Side-chain swaps in a nanobody against YerC/YecD

The target was the TrpR-related protein YerC/YecD from Eubacteriales.

Target sequence: MLKLFEVLARIDDEEECRALFEDLCTYAEIEKMEQRIACAQMLLDGETYNSIIEKTDISSATLSRVSRCIRHGSGGYSRVLAGLREEDDKC

Starting nanobody, numbered sequentially along the chain: QVQLQESGGGLVQAGGSLRLSCKASGITFSELDMTWYRQAPGKERELVALIFDDGIPITVDSVKGRFTISRDNVQNTVYLEMNNLKPEDTAVYYCNAIDLYRDAQYWGQGTQVTVSS

All structures and outcomes here came from computational predictions of the interface, and none was measured.

The first round, L100G, gave a weaker predicted binder than the starting design. Leu100 in CDR3 had rested against the target's Arg65 and Arg68, with a backbone hydrogen bond to Arg65. The glycine variant could not be placed reliably, perhaps because removing the side chain both cost packing and loosened the loop.

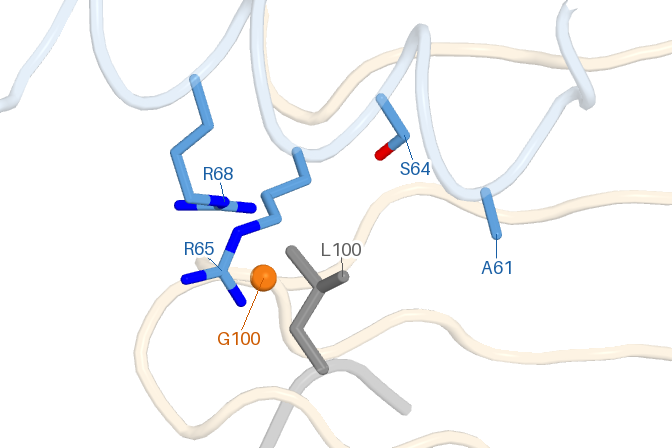
L100G, with the old side chain in gray, the new residue in orange and target Ala61, Ser64, Arg65 and Arg68 in blue. Dashes in these pictures mark polar contacts in a single prediction; the text counts only contacts that most of the models share.

With F52W applied to the starting design, predicted binding went down. Phe52 in CDR2 had lain against target Ser67 and Arg71. Tryptophan gave no trustworthy pose, so its larger ring may have been hard to accommodate there.

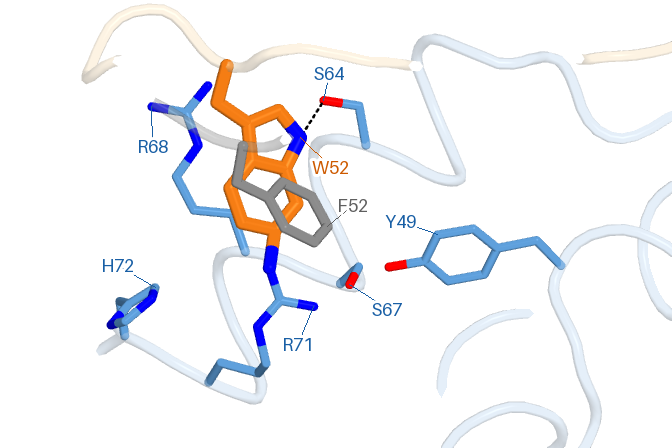
F52W beside target Tyr49, Ser67, Arg68 and Arg71.

After L50K, the nanobody was predicted to hold the target far more tightly than the starting design did. Leu50 in CDR2 had made no consistent contact, whereas lysine hydrogen-bonded to target Ser60 and Ser64. Its long, amine-tipped side chain probably suited two hydroxyls to which leucine could offer no bond. The binder's Tyr37 lost its bond to Ser60, but its Phe52, Ile58 and Leu100 gained packing against target Leu63, Asn50 and Ser64, respectively. This became the working design.

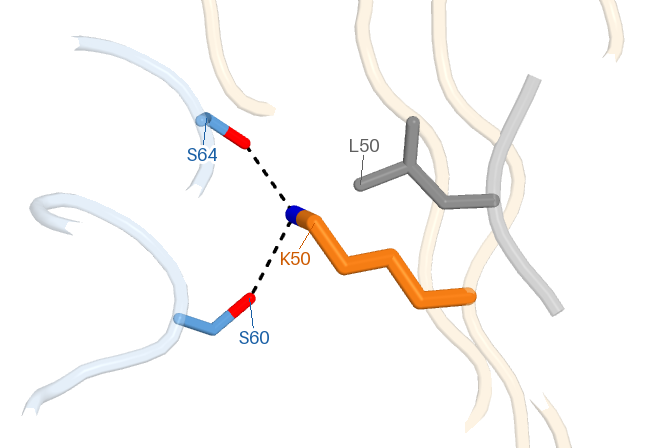
L50K with target Ser60 and Ser64.

What L100F did to modelled binding was weaken it sharply. The working design's Leu100 had fitted against target Ser64, Arg65 and Arg68. With phenylalanine no dependable pose emerged, leaving no contacts to explain the loss.

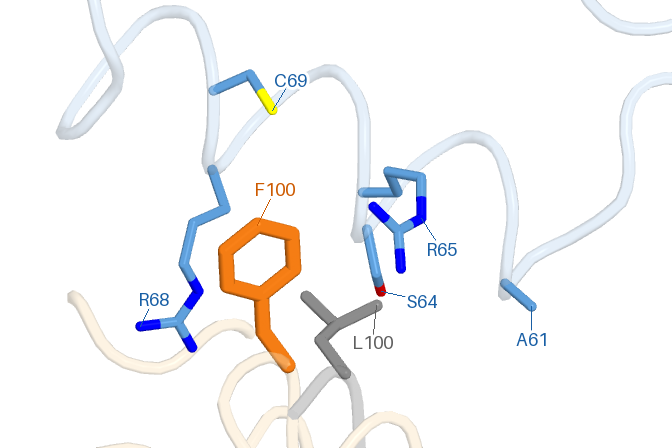
L100F near target Ser64, Arg65, Arg68 and Cys69.

With L32Q+F52M+I56Y, the nanobody was expected to bind much worse than the working design. Leu32 in CDR1 had only grazed target Arg68. In CDR2, Phe52 had covered target Tyr49, Leu63 and Ser67, and Ile56 had also met Tyr49. The variant's placement was uncertain, and no single swap could be blamed.

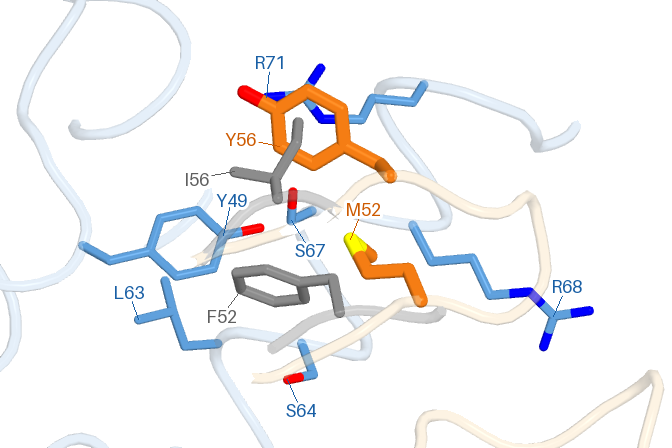
F52M and I56Y with target Tyr49, Leu63 and Ser67.

I98F produced a far weaker predicted binder than the working design. Ile98 in CDR3 had sat on target Ser60, Ala61 and Ser64, small residues that let a side chain approach the helix closely. The variant had no convincing pose, suggesting that the ring was a poor fit in this particular background.

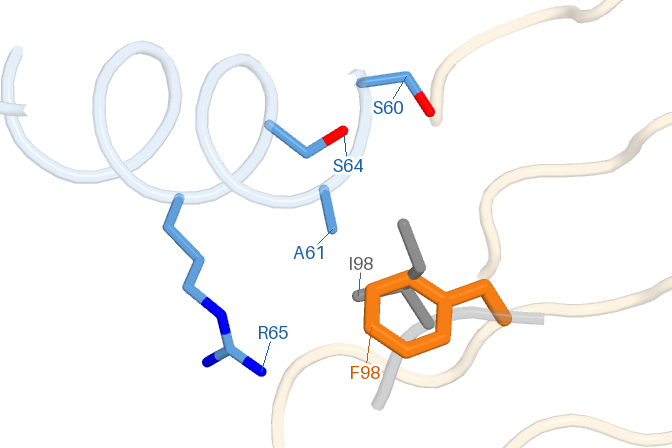
I98F alongside target Ser60, Ala61, Ser64 and Arg65.

When D33Y was applied, computed binding fell steeply. Asp33 in CDR1 had packed against and hydrogen-bonded to target Ser64 while forming a salt bridge with Arg68. Tyrosine removed the charge and added bulk, either of which might explain why the complex could no longer be modelled with confidence.

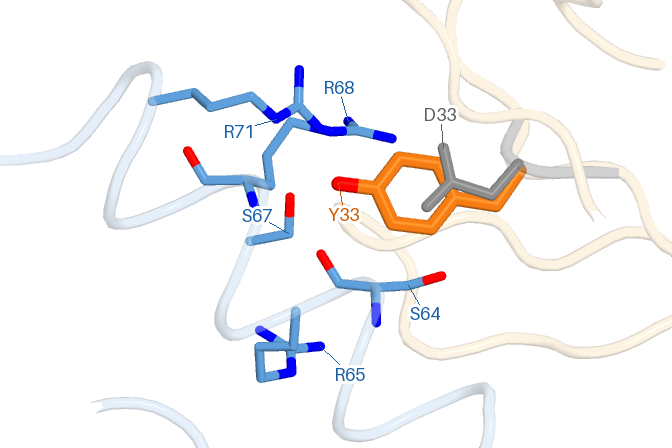
D33Y laid onto the earlier design's pose, with target Ser64, Arg65 and Arg68.

After E31D, the predicted grip was about as tight as the working design's. This CDR1 position hydrogen-bonded to target Arg68 through its backbone both before and after, which probably made side-chain length unimportant. The binder's Phe52 lost contact with target Ser67, and the swap was not kept.

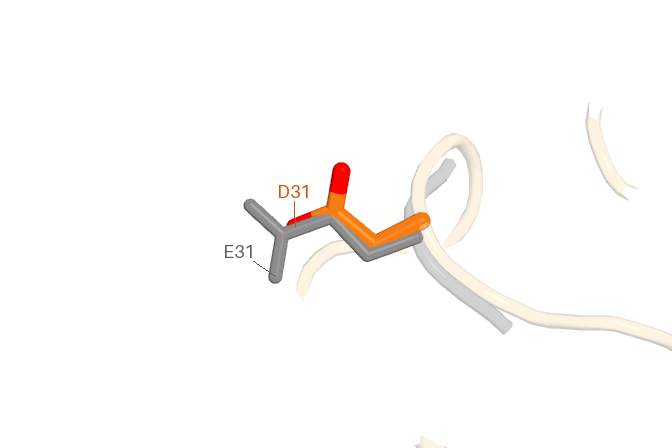
E31D, with no target residue near enough to be drawn.

The effect of D54E+I98K+D103G was to weaken predicted binding greatly. Asp54 in CDR2 and Asp103 in CDR3 had formed salt bridges with target Arg71 and Arg65, respectively, and binder Ile98 had covered the patch around target Ala61. No reliable pose remained. Removing an acid and adding a lysine plausibly worked against this arginine-rich surface, though the swaps were not tested separately.

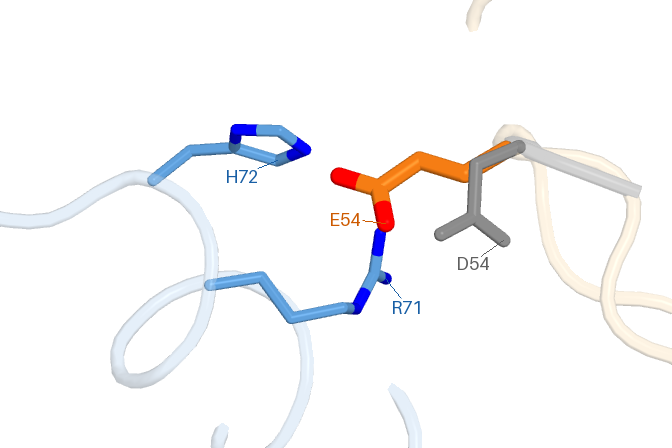
D54E superimposed on the earlier design's pose, with target Arg71 and His72.

With I98L, the nanobody was predicted to bind far worse. Isoleucine had touched target Ser60, Ala61 and Ser64, but leucine reached only Ala61. The binder's Asp33 also stopped packing against target Ser64, and its Phe52 traded target Ser67 for Ser64. Since leucine and isoleucine are isomers, shape seemed to matter beyond hydrophobicity alone.

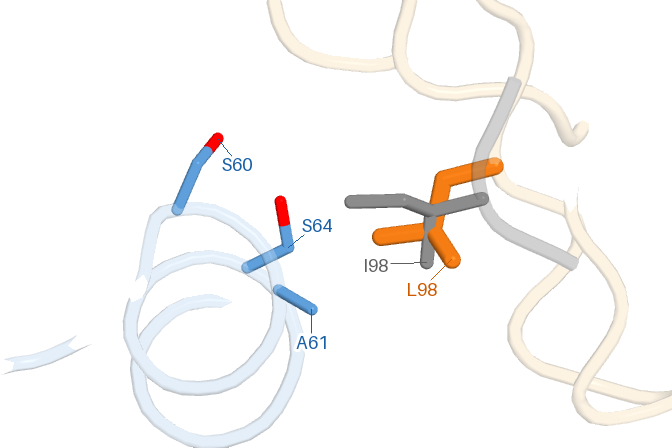
I98L facing target Ser60, Ala61 and Ser64.

The D33G+I58T+I98V round yielded a much weaker modelled binder than the working design. It removed the binder's Asp33 side chain, the partner of target Ser64 and Arg68. It also shortened its Ile58, which had met target Tyr49 and Asn50, and its Ile98 over target Ala61. The pose became uncertain, and the loss could not be apportioned.

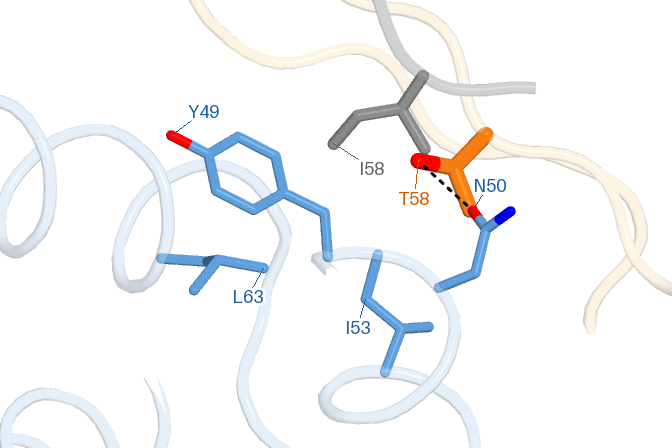
I58T among target Tyr49, Asn50, Ile53 and Leu63.

Once I98P was introduced, expected binding dropped a long way. The binder's Ile98 had lain across target Ser60, Ala61 and Ser64, and no credible arrangement was found with proline. Proline restricts the backbone and lacks an amide hydrogen, so it may have distorted the base of CDR3.

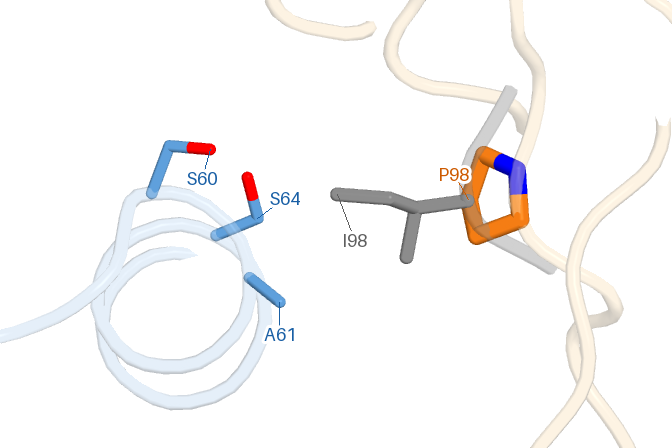
I98P with target Ser60, Ala61 and Ser64.

After F52S, the nanobody was modelled as holding on far more loosely than the working design. Serine was presumably too small and polar to replace the ring against target Tyr49, Leu63 and Ser67, although the variant's own contacts could not be established.

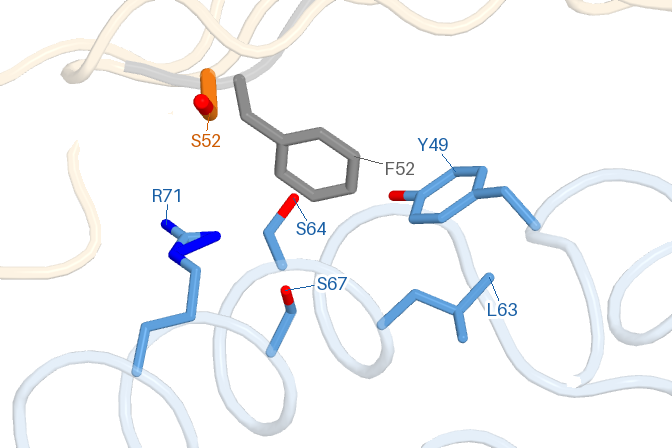
F52S near target Tyr49, Leu63 and Ser67.

What F52V+D53Y+I98Q did to computed binding was weaken it severely. The binder's Phe52 and Ile98 had supplied packing around target Leu63 and Ala61, while Asp53 in CDR2 had formed salt bridges with target Arg68 and Arg71. Packing and charge changed together and no clear pose resulted, so the cause stayed open.

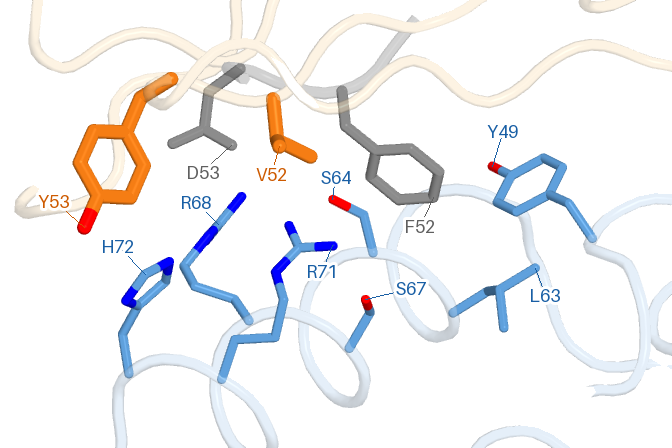
F52V and D53Y with target Tyr49, Leu63, Ser67, Arg68 and Arg71.

With E31T+K50L+D53Y, the nanobody was expected to bind worse than the working design. Its Thr31 kept the backbone bond to target Arg68. Its Tyr53 leaned on target Arg68 and His72 and hydrogen-bonded to the histidine, but gave up both salt bridges. Restoring binder Leu50 removed lysine's bonds to target Ser60 and Ser64 and the packing gained with them, while binder Tyr37 recovered its bond to Ser60. Given the L50K round, that reversal probably contributed to the loss.

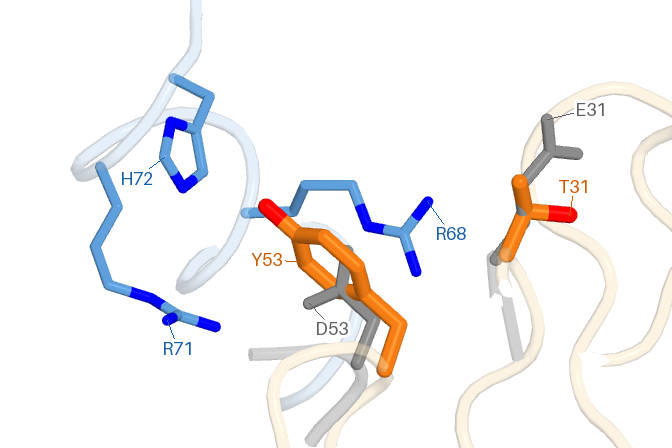
D53Y and E31T with target Arg68, Arg71 and His72.

D53E made a stronger predicted binder and was carried into the working design. Like aspartate, glutamate lay against target Arg68 and formed salt bridges with Arg68 and Arg71, so the contacts did not explain the gain. The extra methylene may have let the carboxylate meet the arginines at a better angle.

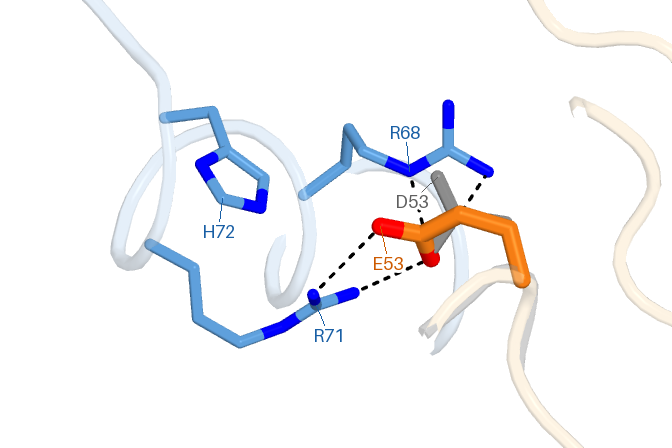
D53E beside target Arg68, Arg71 and His72.

When I58V+I98F+L100F was applied, predicted binding went up, and this became the working design. Val58 in CDR2 kept target Tyr49 and Asn50 and added Ile53. In CDR3, Phe98 kept target Ala61 and Ser64 and added Arg65. Binder Phe100 stayed on target Arg65 and Arg68, exchanged Ser64 for Cys69 and made a backbone hydrogen bond to Arg65. The binder's framework Asp61 also gained a hydrogen bond to target Asn50, and its Asp103 gained packing against target Arg65.

Each phenylalanine had been strongly unfavorable alone, before D53E was present. The rings may have settled together around target Arg65, or binder Val58 or Glu53 may have helped accommodate them. No variant distinguished these possibilities.

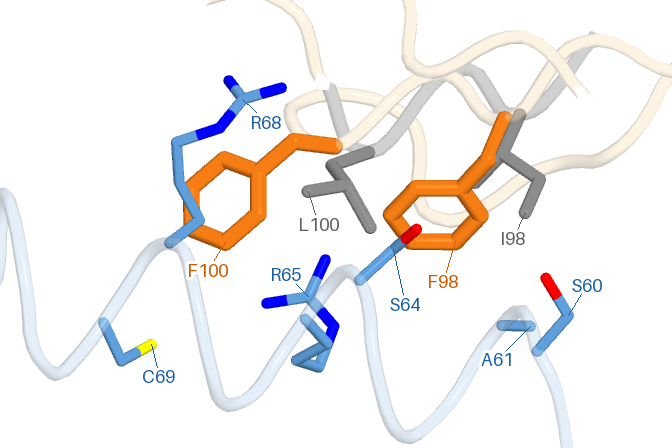
L100F and I98F with target Ala61, Ser64, Arg65, Arg68 and Cys69.

After E53S, the predicted hold was looser than the working design's, so glutamate stayed. Serine offered a hydrogen bond to target Arg68 in place of packing there and salt bridges to Arg68 and Arg71. The binder's Phe52 also lost target Ser67. A short, neutral side chain was apparently a poor substitute for an acid reaching both arginines.

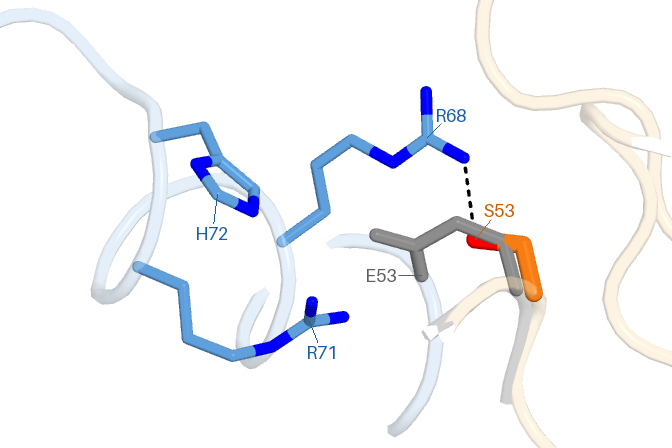
E53S near target Arg68, Arg71 and His72.

The best design overall carried L50K+D53E+I58V+I98F+L100F. It had a confidently modelled interface and was predicted to bind far better than the start.

Final sequence: QVQLQESGGGLVQAGGSLRLSCKASGITFSELDMTWYRQAPGKERELVAKIFEDGIPVTVDSVKGRFTISRDNVQNTVYLEMNNLKPEDTAVYYCNAFDFYRDAQYWGQGTQVTVSS

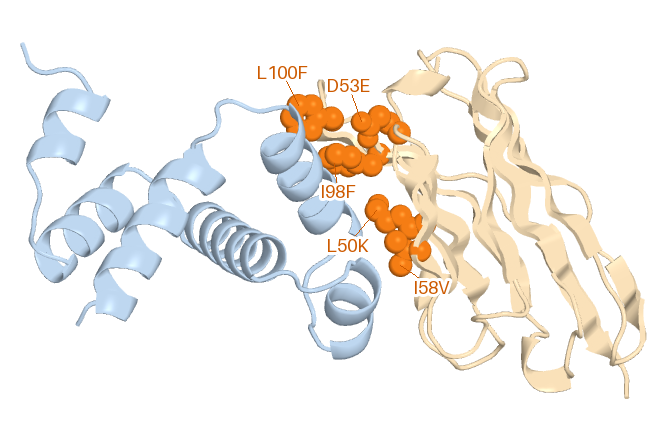
The whole final complex, with the target in pale blue, the binder in pale orange and side chains that differ from the start as orange spheres.

The predictions favored a binder that met the target's arginines with acids: Glu31 and Asp33 at target Arg68, Glu53 at Arg68 and Arg71, Asp54 at Arg71, and Asp103 at Arg65. Single swaps supported this most directly at binder positions 33 and 53, with glutamate the best tried at 53. The clearest predicted gain came from lysine at binder position 50, donating hydrogen bonds to target Ser60 and Ser64.

Around these polar contacts, the predictions favored closely fitted hydrophobic side chains. Binder position 52 preferred phenylalanine to tryptophan or serine, and isoleucine or valine served at 58, near target Tyr49. Positions 98 and 100 worked as isoleucine and leucine, or as paired phenylalanines alongside binder Val58 and Glu53. The changes to avoid, by these predictions, were removing the binder's Lys50 or its salt-bridging acids, placing glycine at 100 or leucine or proline at 98, and introducing either CDR3 phenylalanine on its own.